A lone tryptophan sits in a loop near the start of our target, a BrnT family toxin from Pseudomonadota, just ahead of a strand rich in greasy side chains. The binder facing it is a nanobody, numbered sequentially along its chain. Nothing here is measured: every structure and outcome is a prediction.

Target: MRDFEWSTALILEDDRFDYGECRYRAMGYIGNRLHVVVFTPRGDAVHVISFRKANKREVKNYDQETQS

Starting binder: QVQLQESGGGLVAAGGSLRLSCAASGNTDSIRVMGWYRQAPGKERELVASILFTFLINYADSVKGRFTISRDNAKNTVYLAMASLKPEDTAVYYCAANTRRLIRYYGDDESDYDYWGQGTQVTVSS

A model of the two together, with the target as the first chain:
Amino acid sequence: MRDFEWSTALILEDDRFDYGECRYRAMGYIGNRLHVVVFTPRGDAVHVISFRKANKREVKNYDQETQS
Amino acid sequence: QVQLQESGGGLVAAGGSLRLSCAASGNTDSIRVMGWYRQAPGKERELVASILFTFLINYADSVKGRFTISRDNAKNTVYLAMASLKPEDTAVYYCAANTRRLIRYYGDDESDYDYWGQGTQVTVSS
């Protein structure tokens, strides 16, 4: 996770998995572009499941959660 | 429901070290972020350090390089190792926990923490 900005990331716990493994979604910036990382913690590190640029709806949701 | 109990405070000479512990009990599976705040007399309470999982860590600038936060998830305990203590570090230190599914990793807003310990006094003599 090269330059992903954890300090301003919004992280949502996703508890829909049946296997006892917690999955998380982080919305955060690399540079000035919002990205979405789906991950699970293993040991002392992030295990990335998927990683992509955020779509328009996700950018809108991020802006709404960070206004105020 | 989560209960937090701090321990390890006390009196220490400047340049000395202390290690604070905060044990969580109750519905500990709901805990996401744990952190340490401090409040000196006549001042607002301020973030010292916070930790998500065991490795996403944030420190206040004033303690960076001197304090180390760590977490033992098996024991539901968070620690604050304090070194090179200064009289300015004198304060009541509070453990705090966030149990929300939506997490702001940096945790510097007190309103993000739903559970608080009763505090432990740290006094650094010159």
């Amino acid at each position: 996770m090269r330059d992903f900005e954890w300090s301003t990331a919004l992280i949502l716990e996703d508890d829909r998995f049946d296997y006892g493994e917690c999955r998380y979604r982080a919305m955060g910036y690399i540079g000035n572009r919002l990205h979405v990382v789906v991950f699970t913690p293993r040991g002392d590190a992030v295990h990335v499941i998927s990683f992509r640029k955020a779509n328009k709806r996700e950018v809108k949701n991020y802006d709404q959660e960070t206004q105020s | 429901q989560v209960q937090l109990q701090e321990s390890g405070g006390g009196l220490v000479a400047a340049g000395g070290s202390l290690r604070l512990s905060c044990a969580a009990s109750g519905n500990t599976d709901s805990i996401r972020v744990m952190g340490w705040y401090r409040q000196a007399p006549g001042k607002e309470r301020e973030l010292v350090a916070s930790i998500l999982f065991t490795f996403l860590i944030n420190y206040a600038d004033s303690v960076k390089g001197r304090f180390t936060i760590s977490r033992d998830n098996a024991k539901n305990t968070v620690y604050l190792a304090m070194a090179s203590l200064k009289p300015e570090d004198t304060a009541v230190y509070y453990c705090a926990a966030n149990t929300r599914r939506l997490i702001r990793y940096y945790g510097d807003d007190e309103s993000d923490y739903d559970y608080w310990g009763q505090g432990t006094q740290v006094t650094v003599s010159s």

The binder's CDR3 runs along target residues W6 to E13, while its CDR2 meets W6, Y24, F39 and the stretch from P41 to V46. Each variant is compared with the current lead, initially this starting design. Replacements always refer to the binder.

## Variant 1

Does R32→K favour complex formation?

Prediction: it makes no real difference, so the lead stays. In CDR1, lysine keeps arginine's salt bridge to target E13 and also rests against it, while binder L102 gains contact with target L12. Either positive side chain seems adequate.

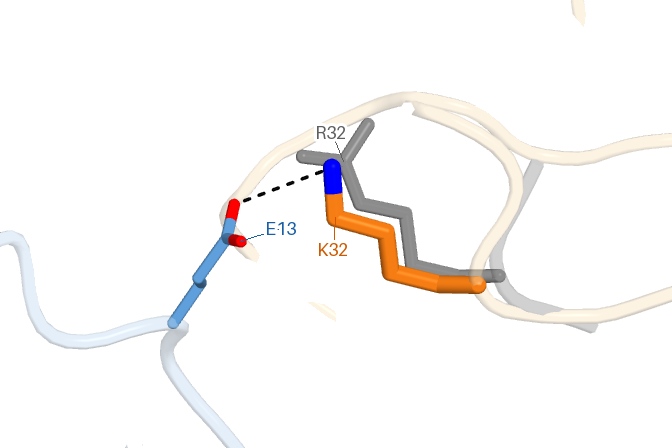
R32→K beside target E13, with the old side chain gray, the new one orange and target residues blue. Each close-up shows one of several predicted models, with close polar atoms joined by dashes; only those that persist from model to model count as bonds in the text.

## Variant 2

What do F55→L, I103→P and Y105→F do to complex formation?

Prediction: they disfavour it. The variant cannot be placed reliably, so its contacts are unknown. In the lead, I103 in CDR3 shares a backbone hydrogen bond with target I11. Proline lacks a backbone NH and might disrupt that pairing, though the other replacements could matter too.

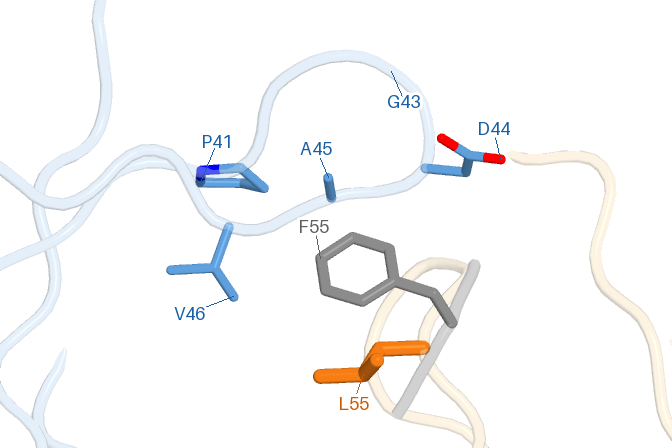
F55→L, laid onto the earlier pose, with target P41 and G43 to V46.

## Variant 3

Would F53→W, R101→W and Y105→M improve our lead?

Prediction: no, a large setback, with no trustworthy pose. F53 in CDR2 normally nestles against target Y24, F39 and P41, while R101 in CDR3 touches L12 and hydrogen-bonds to the E13 backbone. Two bulky tryptophans may be hard to accommodate.

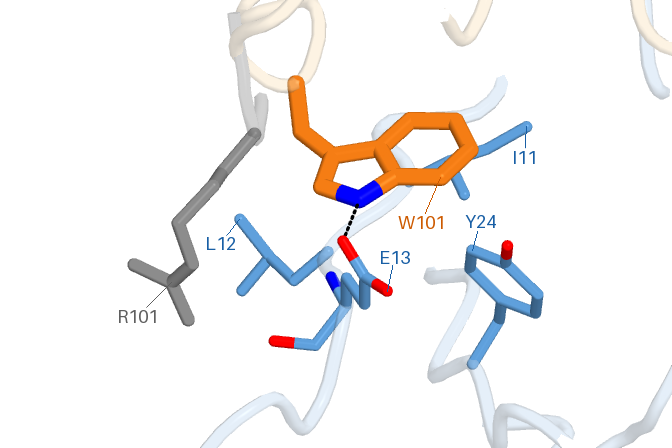
R101→W with target I11, L12, E13 and Y24.

## Variant 4

Does a variant with T54→N, R101→I and Y106→E bind more tightly?

Prediction: no, binding is much weaker, and its geometry is uncertain. Isoleucine cannot supply R101's side-chain hydrogen bond, a possible cause. Binder T54, grazing target G43 and D44, and Y106, against S7, change as well.

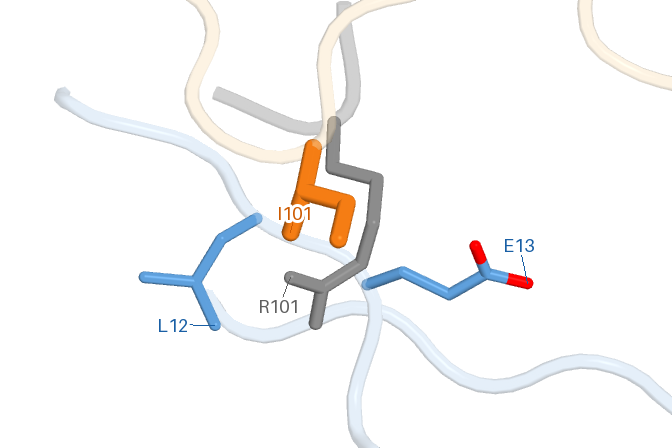
R101→I with target L12 and E13.

## Variant 5

Would T54→S, R101→E and Y105→H outcompete the current lead?

Prediction: no, this variant would plausibly lose. No dependable pose emerges, but glutamate at 101 would bring negative charge toward the target's acidic E13, suggesting repulsion.

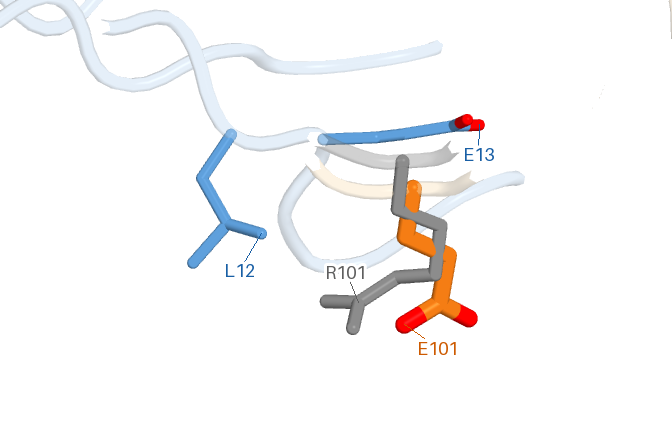
R101→E with target L12 and E13.

## Variant 6

Is complex formation favoured by R32→K, I103→L and Y105→H?

Prediction: it is disfavoured, and the binder's placement is unclear. R32→K is neutral alone, so suspicion falls on reshaping I103 against target I11, or shrinking the ring at 105 against W6 and S7.

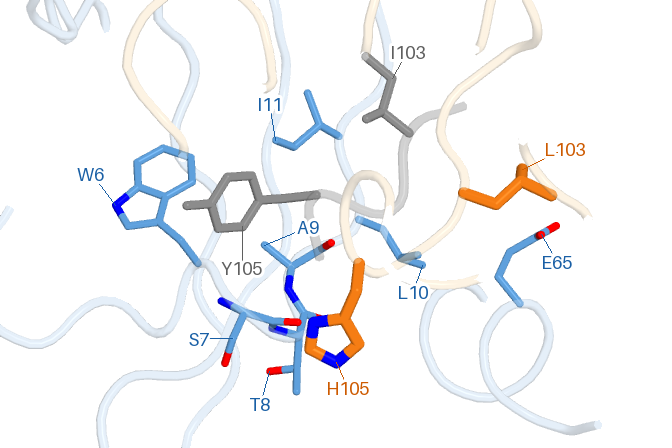
Y105→H and I103→L, laid onto the earlier pose, with target W6 to I11 and E65.

## Variant 7

How do F55→R, L102→V and I103→F affect complex formation?

Prediction: they hinder it, leaving no reliable pose. The lead's F55 lies against target P41, D44, A45 and V46, a mostly nonpolar patch that may suit arginine poorly. The two CDR3 replacements could also contribute.

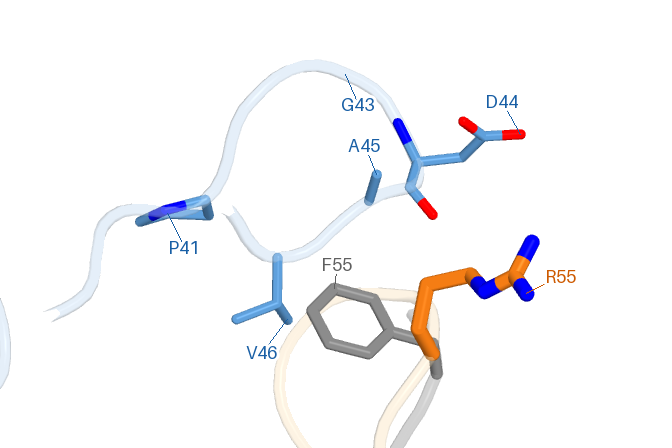
F55→R with target P41 and G43 to V46.

## Variant 8

Would switching to F55→H, R101→Y and Y106→Q be an improvement?

Prediction: no, a major setback. The pose is unresolved, but the variant makes the ring at 55 more polar and removes the positive charge near target E13. Either might be costly.

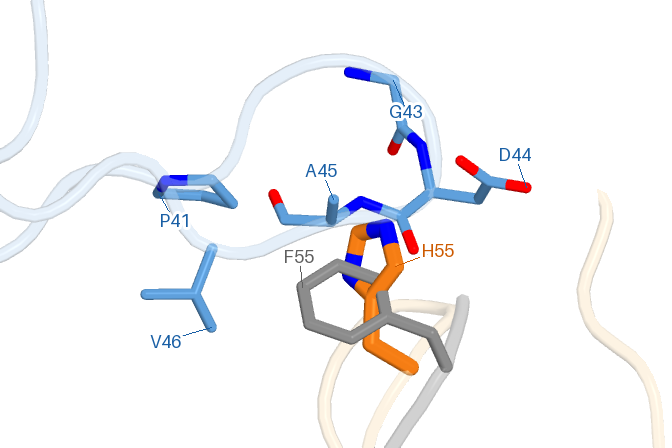
F55→H, laid onto the earlier pose, with target P41 and G43 to V46.

## Variant 9

Do I103→V, R104→F and Y106→H tighten binding?

Prediction: no, binding is essentially unchanged, and the lead stays. Binder R104 touches target L10 and hydrogen-bonds to the E65 backbone. F104 instead contacts L10, L12, M27 and E65 and pairs its backbone with I11, while H106 moves from S7 to L10.

However, V103 only brushes I11, R101 loses its backbone pairing with E13, and Y105 leaves W6. Gains and losses appear to cancel.

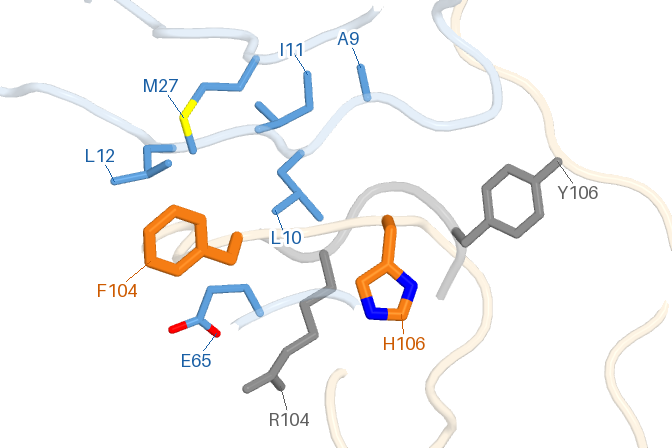
R104→F and Y106→H, with the old binder laid onto the new pose, beside target A9 to L12, M27 and E65.

## Variant 10

Could F55→Y, L102→P and R104→M outcompete the current lead?

Prediction: no, they would plausibly lose, and the pose is in doubt. Binder L102 only skims target L10, I11, L12 and E65, but proline there might distort the CDR3 backbone. Its effect cannot be separated from the others.

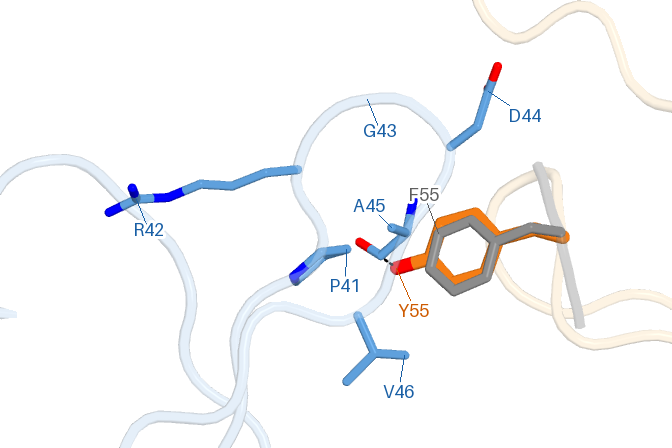
F55→Y with target P41 to V46.

## Variant 11

Do F55→Q, L56→I and L102→T favour or disfavour the complex?

Prediction: they strongly disfavour it. No convincing pose is found. Two greasy side chains turn polar, and L56, which leans on target W6, changes shape, so lost hydrophobic contact is a reasonable guess.

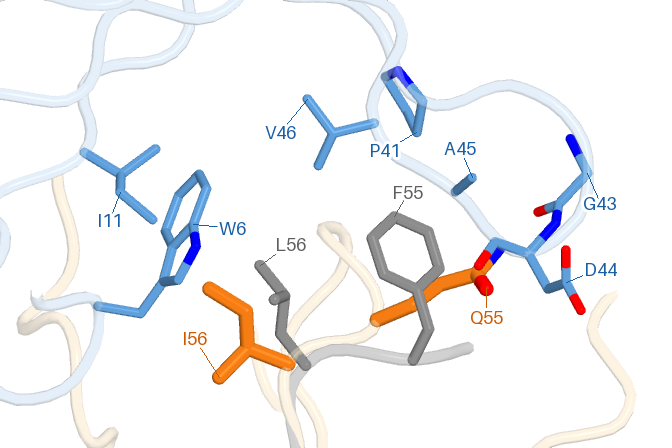
F55→Q and L56→I, laid onto the earlier pose, with target W6, I11, P41 and G43 to V46.

## Variant 12

What happens to complex formation with R32→K, Y105→W and Y106→P?

Prediction: it is strongly favoured, and this becomes the current lead. K32 keeps the salt bridge to target E13. W105 retains tyrosine's contact with W6, gives up S7 and adds a backbone hydrogen bond to A9, while P106 only grazes S7. Elsewhere, binder T54 hydrogen-bonds to the G43 backbone and L102 settles against L12.

Since R32→K is neutral alone, the CDR3 pair probably matters more, perhaps by setting the loop up for longer backbone pairing.

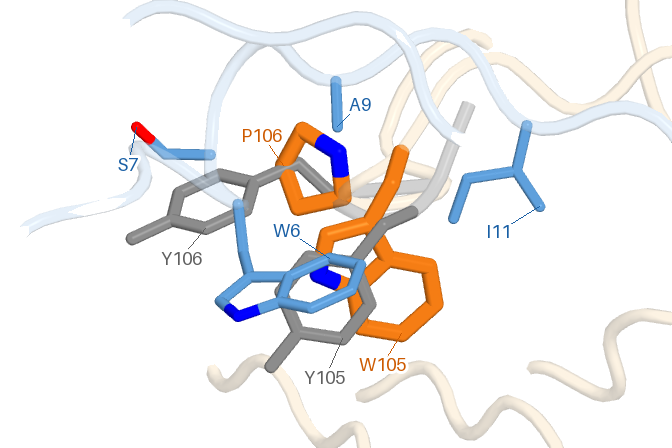
Y105→W and Y106→P with target W6, S7, A9 and I11.

## Variant 13

Would R101→K improve on the current lead?

Prediction: no, a setback. Lysine keeps the backbone pairing with target E13 and gains a salt bridge to D15, but loses arginine's side-chain hydrogen bond and close contact with E13. Charge alone seems insufficient, consistent with every earlier variant that replaces R101 faring worse.

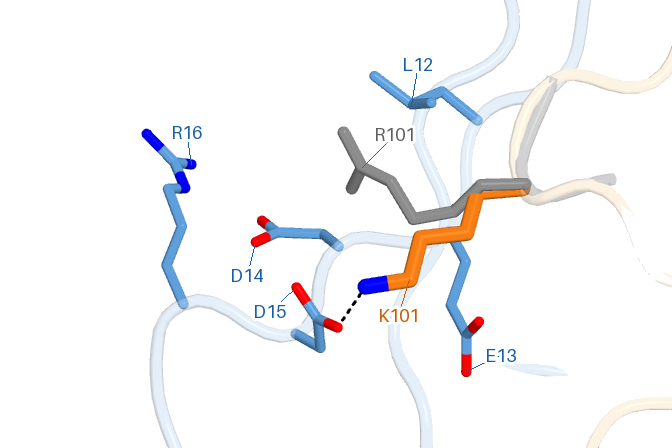
R101→K with target L12, E13, D14, D15 and R16.

## Variant 14

Does L102→Y bind the target more tightly?

Prediction: no, binding is far weaker. Tyrosine touches target L10, L12 and E65, just as leucine does, but binder R101 loses its backbone bond to E13 and R104 loses contact with L10. The larger ring may push its neighbours out of place.

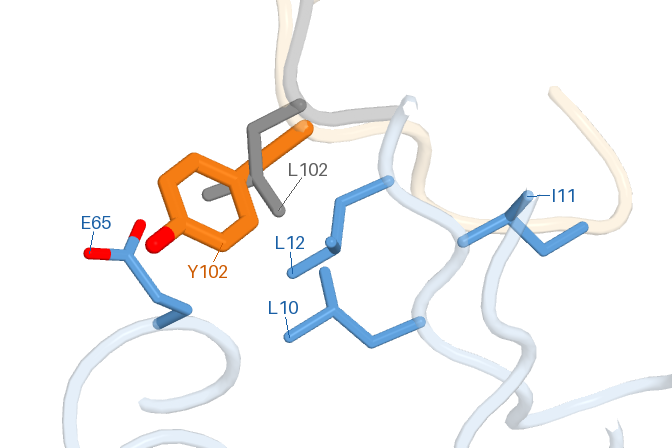
L102→Y with target L10, I11, L12 and E65.

## Variant 15

Would L102→R outcompete the current lead?

Prediction: no, it would plausibly lose badly. Arginine keeps the same neighbours and adds a salt bridge to target E65, while binder W105 gains contact with S7. These contacts do not explain the drop, though a long, charged side chain may fit poorly beside L10 and L12.

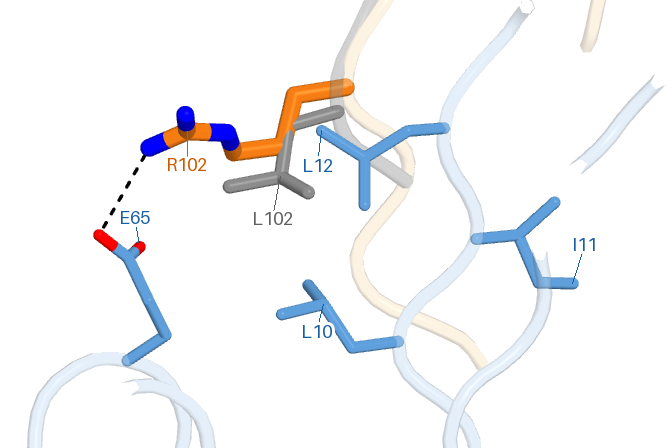
L102→R with target L10, I11, L12 and E65.

## Variant 16

Is the complex favoured by L52→M, R104→Y and G107→V?

Prediction: yes, and all three carry forward into a new lead. In CDR2, M52 sits against target I11, which leucine scarcely reaches. Y104 trades arginine's contact with L10 for T8 and T66, and position 107 still has no steady contact.

The new packing may outweigh what is lost: binder F55 leaves P41 and A45, and I103's side chain leaves I11. No single replacement can claim the credit.

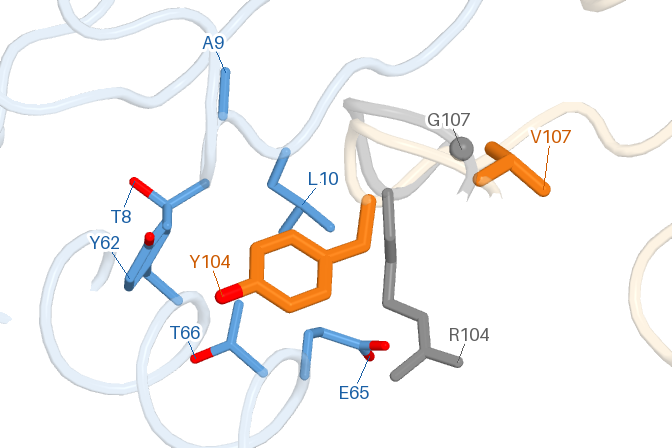
R104→Y and G107→V with target T8, A9, L10, Y62, E65 and T66.

## Variant 17

What does N98→I do to complex formation?

Prediction: it favours it, making this the current lead. Neither side chain at this CDR3 position makes steady contact with the target, so the interface offers no explanation. Isoleucine might help support the loop.

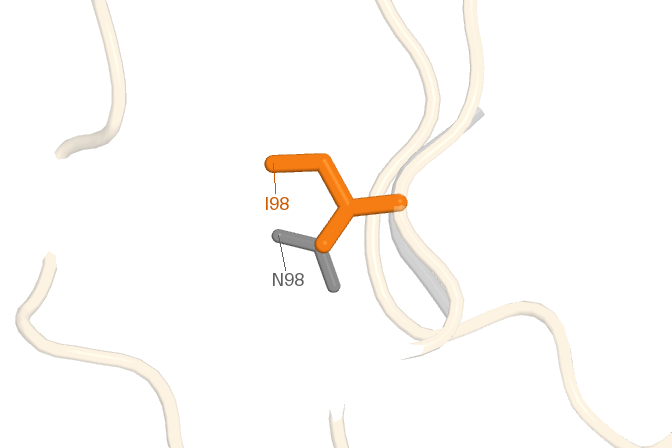
N98→I, with no target residue close enough to draw.

## What this target wants

The best design overall is variant 17, carrying R32→K, L52→M, N98→I, R104→Y, Y105→W, Y106→P and G107→V. It is predicted to bind far better than the start, with a confidently modelled interface.

Final binder: QVQLQESGGGLVAAGGSLRLSCAASGNTDSIKVMGWYRQAPGKERELVASIMFTFLINYADSVKGRFTISRDNAKNTVYLAMASLKPEDTAVYYCAAITRRLIYWPVDDESDYDYWGQGTQVTVSS

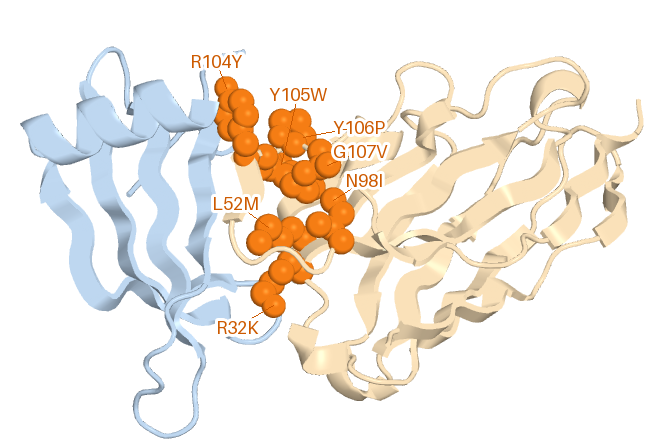
The final complex, with the target pale blue, the binder pale orange and side chains that differ from the start as orange spheres.

The predictions favour a CDR3 that pairs its backbone with the target's strand: binder R101 with E13, I103 with I11, and W105 with T8 and A9. They favour arginine specifically at 101, which finally forms salt bridges with E13 and D15, and either lysine or arginine at 32. Position 102 suits leucine against L10 and L12. Tyrosine at 104 and proline at 106 succeed as parts of combinations, and isoleucine at 98 helps without a steady target contact.

In CDR2, the favoured design covers the target with nonpolar side chains: M52 on I11, F53 on Y24, F39 and P41, F55 on V46, and L56 on W6. T54 adds hydrogen bonds to G43 and D44.

The predictions argue most directly against lysine at 101 and tyrosine or arginine at 102, even when a new salt bridge appears. Replacing F55 or putting proline at 102 or 103 also looks risky, although that evidence comes only from combined replacements.